Designing a minibinder for an MmcQ/YjbR family protein

How can a small helical protein cover a surface that is both greasy and charged? This site, on an MmcQ/YjbR family DNA-binding protein from Planctomycetota, mixes methionines and a tryptophan with histidines, arginines and acidic side chains. Burying nonpolar groups is generally favorable, but polar groups need new partners when they lose their water.

The target sequence is: MSPSAYRKLALALPETIEHEHMGHPDFRVGGRIFATLRPDAGLGMVRLFPAQQAEFVTQAPKVFSPVPGGWGQRGATYILLKPARAASVKAALLTAWLNTAPAKLIKKFQSGQ

The 63-residue starting binder is: QEDFEALAGDEEALFRGASRVRKEDGVAPPDIMLLLLMELEGLADEETIERIYRRLKAEAAAQ

The predicted pose of the binder on its target:
């Protein structure tokens, strides 16, 4: 998928706000970053728990890979966008959003949407 | 393996740790900025993180 399509999927999540540092978007909910984008590299990055990361990497190893070193051991996960399918990216972004969003917001959107 | 939580509030130690990870793990400077923003939340404010990133970028350009 394109970097633009990834951006749209991230912003579709409730109350997600985009910030940017030197041409590299980051996506926040409740003031906290859950995902980033490197359009020039065709890479997304999501904040997952290590067990969640293992599941995504196992199911789609050509798309999901741990960030090198301690970052990846703590759950930071690259998404290679070119081979990525929308369903897989949506699932990863939603997982990261659920890990990060305030509990009241999660309850509101899960019960009222 | 860097434990940035142990370095909370110490900008110079955070910089040295991030510089070590950058050099050892081979993560590109733009990725380091985004990783720092995600990892250092609550350990340093955004201005401090941006200062660390600028130092890392300058260090990488000098290599």
């Amino acid at each position: 998928m394109s970097p633009s399509a990834y951006r749209k999927l991230a912003l579709a999540l409730p109350e997600t706000i985009e910030h940017e540092h030197m041409g590299h978007p980051d996506f926040r909910v409740g003031g906290r970053i859950f995902a980033t984008l490197r359009p020039d590299a065709g890479l997304g990055m999501v904040r997952l728990f290590p067990a969640q990361q293992a599941e995504f990497v196992t199911q789609a190893p050509k798309v999901f890979s741990p960030v090198p070193g301690g970052w990846g051991q703590r759950g930071a996960t690259y998404i290679l966008l070119k081979p990525a399918r929308a369903a897989s990216v949506k699932a990863a972004l939603l997982t990261a959003w659920l890990n990060t969003a305030p509990a009241k917001l999660i309850k509101k959107f899960q019960s009222g949407q | 393996q860097e434990d940035f939580e142990a370095l909370a509030g110490d900008e110079e130690a955070l910089f040295r740790g991030a510089s070590r990870v950058r050099k050892e793990d081979g993560v590109a400077p733009p990725d380091i900025m985004l990783l720092l923003l995600m990892e250092l939340e609550g350990l340093a404010d955004e201005e401090t993180i941006e200062r660390i990133y600028r130092r890392l970028k300058a260090e990488a350009a000098a290599q």

All structures and binding effects described here are computed, and none is measured. Each candidate is built on the running best and compared with it, and its substitutions carry forward only where stated.

What happens with binder substitutions F4D in helix 1 and D31F in helix 3? The starting design has no reliable placement on the target, so the old contacts are unknown. The candidate is predicted to bind worse. It also lacks a reliable placement, so contacts cannot explain why.

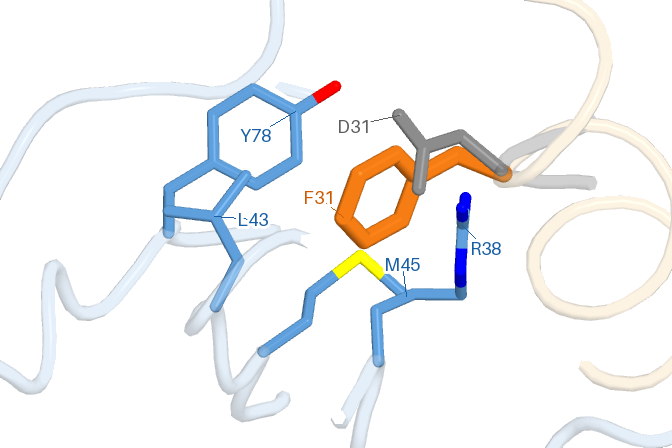
D31F is shown near target R38, M45 and Y78, with the old side chain gray, the new one orange and target residues blue. Throughout, dashed lines are the polar contacts of just the one model drawn; the description keeps to bonds found in a majority of the models.

What about D31R with L36Y, both in helix 3? Again the old residues have no known partners. This candidate is inferior by the score, and its position is too uncertain to suggest a cause.

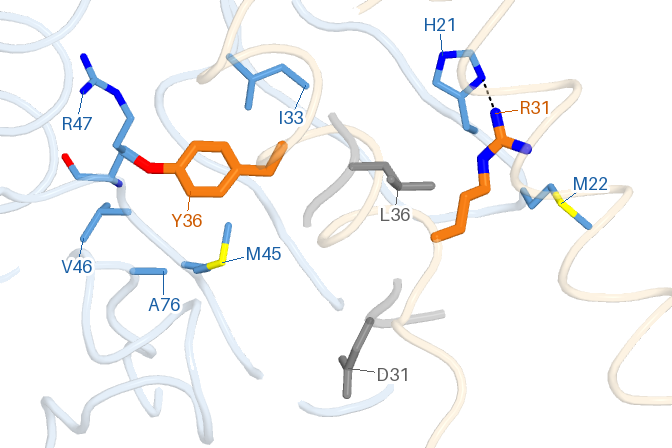
D31R and L36Y are shown near target H21, I33, M45 and R47, with the old binder laid onto the new pose.

How do L37S and M38Y fare? These helix 3 neighbors have no established contacts, and the pair is predicted to be tolerated, without a gain. S37 grazes target H21 and I33, while Y38 lies against target I33 and hydrogen-bonds to target R32 and R47. Plausible contacts evidently do not guarantee improvement.

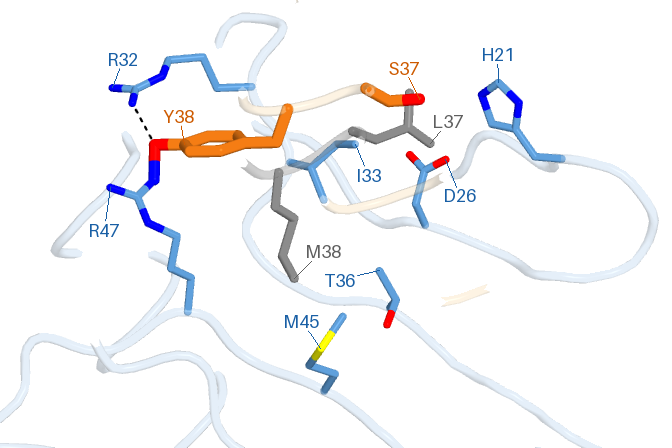
L37S and M38Y are shown near target H21, R32, I33 and R47.

What follows from P30Q and D31Y, early in helix 3? The old contacts are unknown, and predicted binding is about the same. Neither new side chain can be located with confidence.

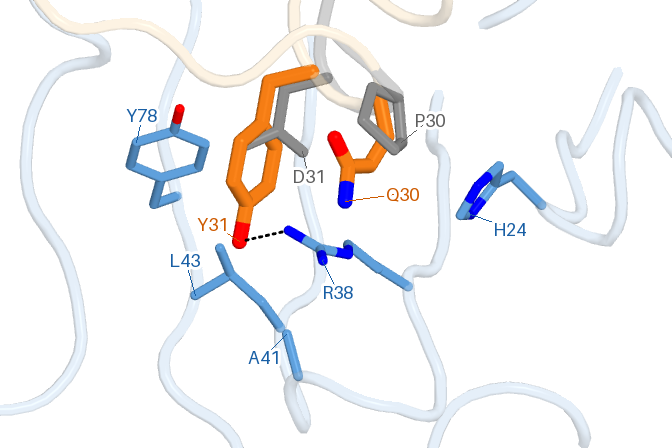
P30Q and D31Y are shown near target H24, R38 and Y78.

What do L35M in helix 3 and Y53I in helix 4 do? Neither old residue has a known partner. The candidate is predicted to bind far more tightly and becomes the running best. M35 nestles among target M45, V67, W71 and A76, and I53 meets target M22. Nonpolar burial probably helps, though neither substitution can be credited alone.

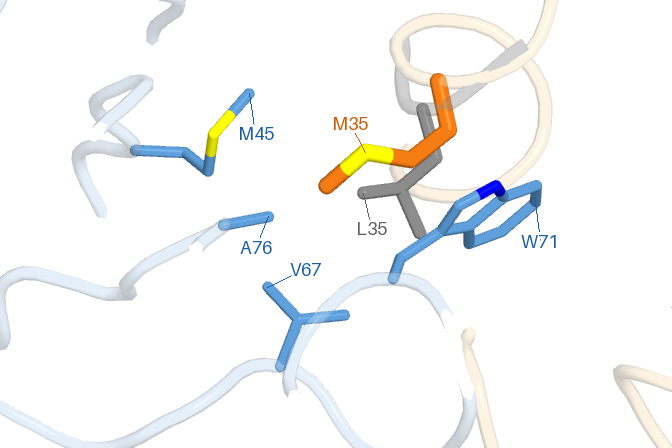
L35M is shown near target M45, V67, W71 and A76.

How does M33L combine with M35L? In helix 3, M33 rests against target H21, M22 and H24, and M35 occupies the nonpolar patch by target W71. The pair is predicted to diminish binding greatly, and the binder loses its defined placement. Branched leucines may fit less readily than flexible methionines, but the two effects are not separated.

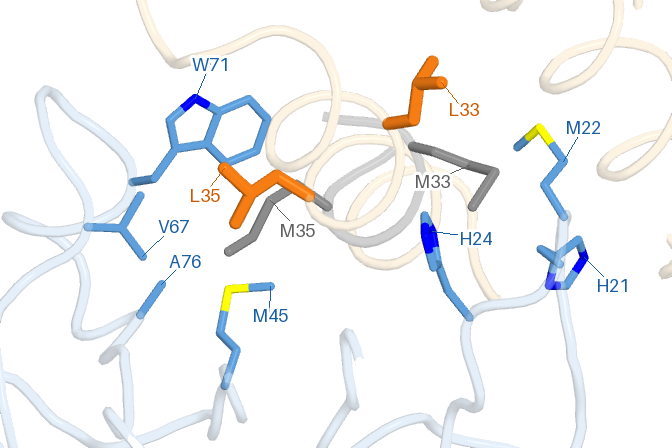
M33L and M35L are shown near target H21, M22, H24, M45 and W71.

And L34Y with M35L? Binder L34 touches target H24 and T36, next to M35 in its nonpolar patch. This candidate is predicted to bind better and becomes the running best. Y34 hydrogen-bonds to target D26 and the backbone of target H21 and H24, while contacting target I33 and T36. L35 retains target M45 and W71. Tyrosine probably suits this mixed pocket by offering both a ring and a hydroxyl, and leucine is acceptable at 35 in its company.

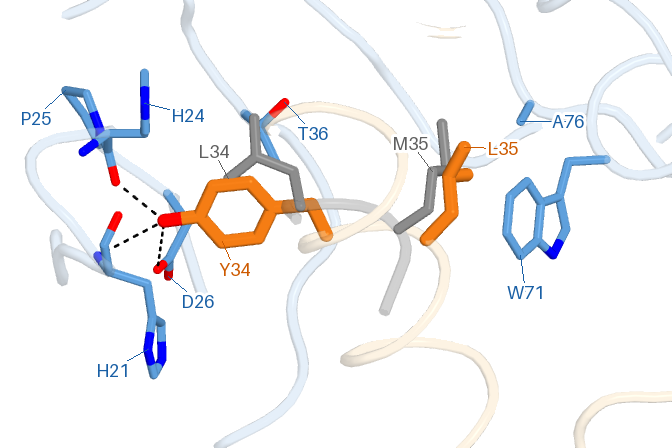
L34Y and M35L are shown near target H21, H24, D26, T36 and W71.

What is the effect of D31L and E46D? D31 forms a salt bridge with target R38 and a hydrogen bond with target Y78, while E46 in helix 4 touches target H21. The pair is predicted to be very damaging, leaving no dependable pose. Leucine cannot make either polar interaction, a likely cause, although the shorter acid at 46 may contribute.

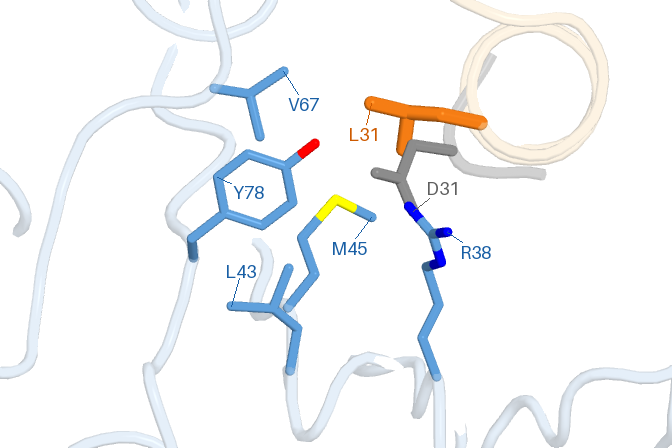
D31L is shown near target R38 and Y78.

What comes of E41Y with E46H? Binder loop residue E41 pairs with the charge of target R32, and E46 lies against target H21. The candidate is predicted to bind much more weakly and cannot be reliably placed. Removing two acids plausibly weakens attraction to this arginine-rich surface.

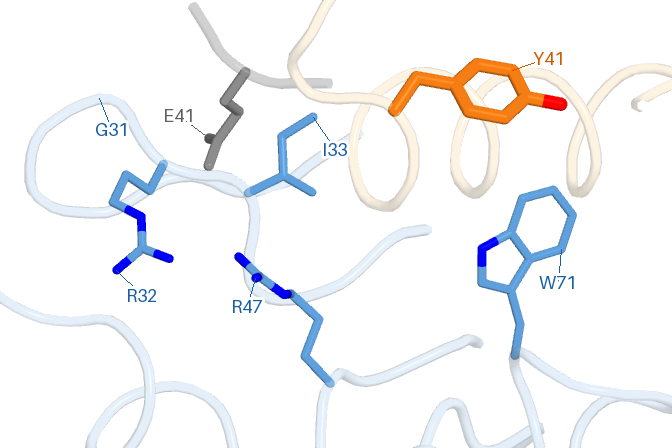
E41Y is shown near target R32, I33 and R47, with the variant laid onto the earlier design's pose.

How do R16E and Y34M compare? R16 in helix 2 has no lasting target contact, whereas Y34 hydrogen-bonds to target H21, H24 and D26. The candidate is far inferior by the score. M34 still touches target H21, D26 and T36 but makes no hydrogen bonds. That loss is the likelier cause, since E16 also stays off the interface.

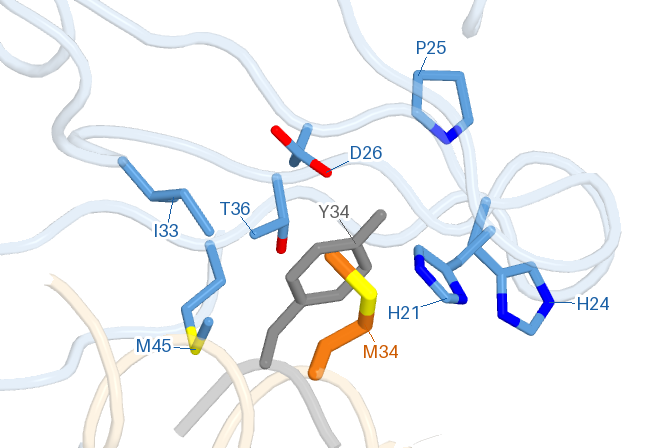
Y34M is shown near target H21, H24, D26 and T36.

What about F4M and R54L? F4 leans on target W71, and R54 in helix 4 only brushes target M22. The pair is predicted to diminish binding. L54 settles against target M22, but M4 finds no steady partner, and binder V27 loses target V67. Lost aromatic packing may outweigh the new contact.

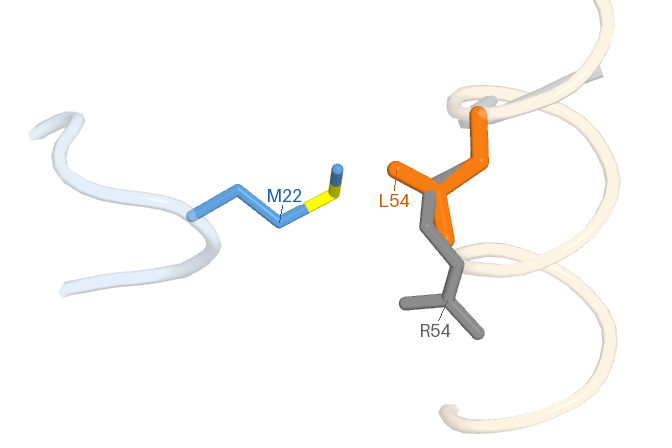
R54L is shown near target M22.

What happens when helix 3 takes M33Y and E39Y? M33 covers target H21, M22 and H24, while E39 hydrogen-bonds to target W71 and forms a salt bridge with target R74. The candidate is predicted to bind far worse, with no trustworthy placement. Crowding by the rings, the lost charge pair, or both could be responsible.

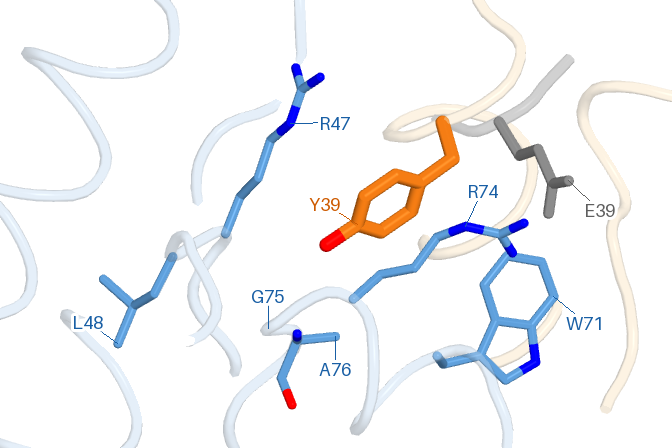
E39Y is shown near target R47, W71 and R74.

What do the loop substitutions Q1T and A28E do? Q1 hydrogen-bonds to the backbone of target G70 and W71, and A28 just reaches target R38. The pair is predicted to be tolerated, with no advantage. T1 touches target G70 without those bonds, and E28 lies against target R38, so losses and gains may cancel.

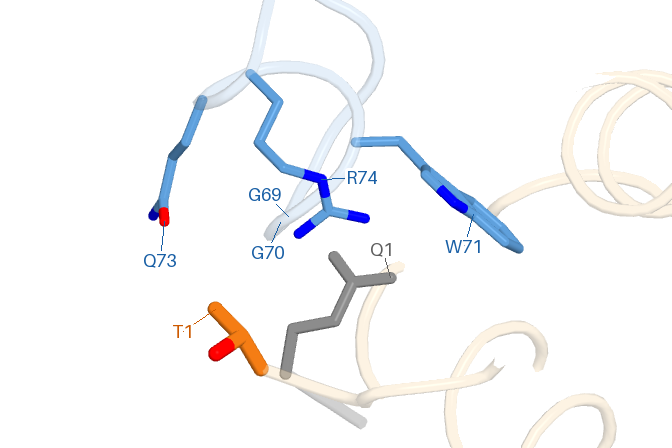
Q1T is shown near target G70, W71 and Q73.

And Q1W with E46V? Q1 has those same backbone bonds, and E46 contacts target H21. Predicted binding is essentially unchanged. W1 rests on target G70 and R74, and V46 keeps the contact with target H21, suggesting that neither position strictly needs its polar group.

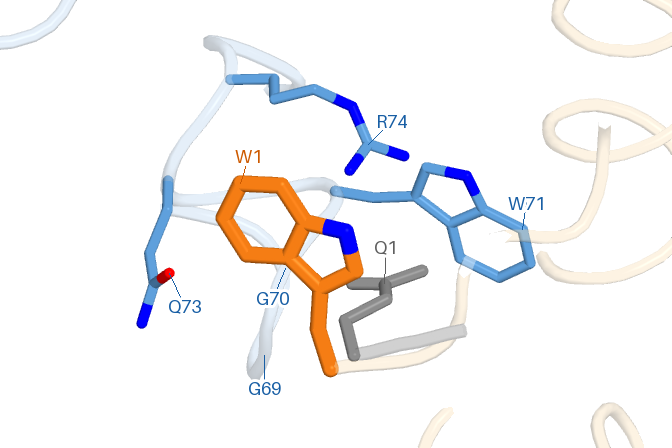
Q1W is shown near target G70, W71 and R74.

How do I32V and L37F in helix 3 fare? I32 sits against target W71, and L37 against target H21. The candidate is predicted to bind far more weakly. Both contacts persist and F37 adds target I33, but binder M33 loses target H24. The larger ring may shift the helix, though the contacts hardly explain so large a drop.

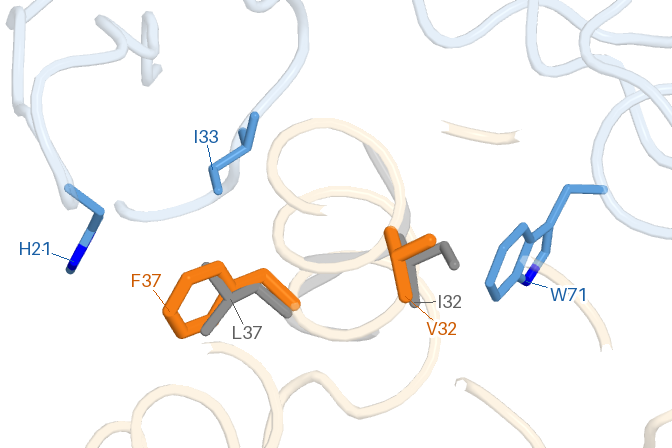
I32V and L37F are shown near target H21, I33 and W71.

What follows from L35D and K57S? L35 contacts target M45 and W71, while K57 in helix 4 skims target M22 and H24. The pair is predicted to be severely damaging, and the pose becomes uncertain. The cost of burying a charge in the nonpolar patch is the likeliest reason.

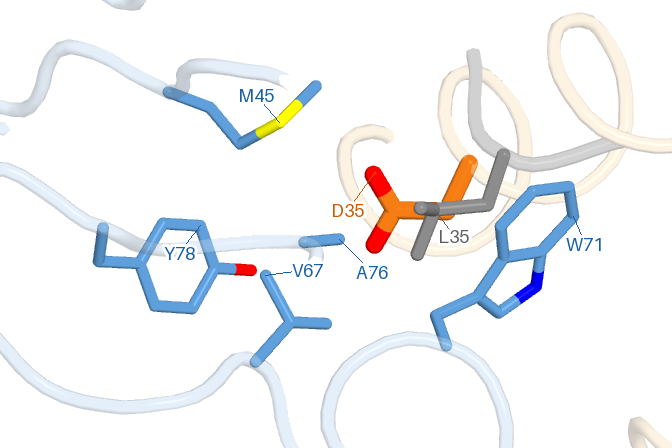
L35D is shown near target M45, V67, W71 and A76.

What is the effect of Q1N with I53Y? Q1 bonds to the backbone of target G70 and W71, and I53 touches target M22. The pair is predicted to boost binding and is kept. N1 only grazes target G70 and Q73, but Y53 contacts target M22 and hydrogen-bonds to target H24, and binder R54 now rests on target M22. Tyrosine may supply the gain, though it was also present in the poorly placed start, so its value probably depends on its surroundings.

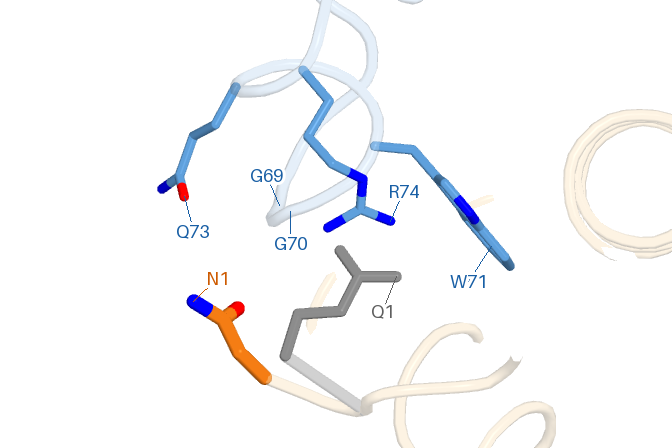
Q1N is shown near target G70, W71 and Q73.

That candidate is the best overall, with the sequence: NEDFEALAGDEEALFRGASRVRKEDGVAPPDIMYLLLMELEGLADEETIERIYRRLKAEAAAQ

It has a confidently modelled interface and is predicted to bind far better than the start. Because positions 35 and 53 have reverted, it differs only by Q1N and L34Y. The contacts point to Y34 as the main contributor, although no candidate isolates it.

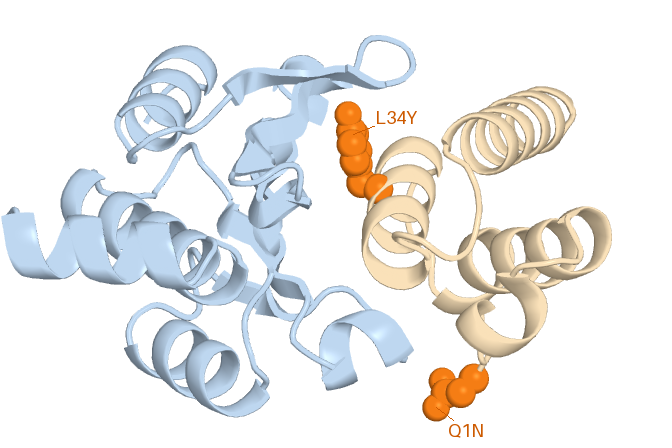
The final complex is shown with the target pale blue, the binder pale orange and side chains that differ from the start as orange spheres.

What does this target want from a binder? The predictions favor an interface carried by helix 3, with tyrosine at 34 bonding to target D26 and the nearby backbone. They favor leucine or methionine at 35, joined by binder F4 and I32 around target W71, and binder M33 and Y53 against target M22 and H24. Acids at binder positions 31, 39 and 41 pair with target R38, R74 and R32, respectively. Positions 1 and 46 allow some variety. With the caution that every substitution comes paired with another, the predictions argue against placing a charge at 35, losing the hydrogen bonds at 34, adding bulky rings at 33 or 37, and removing those three acids.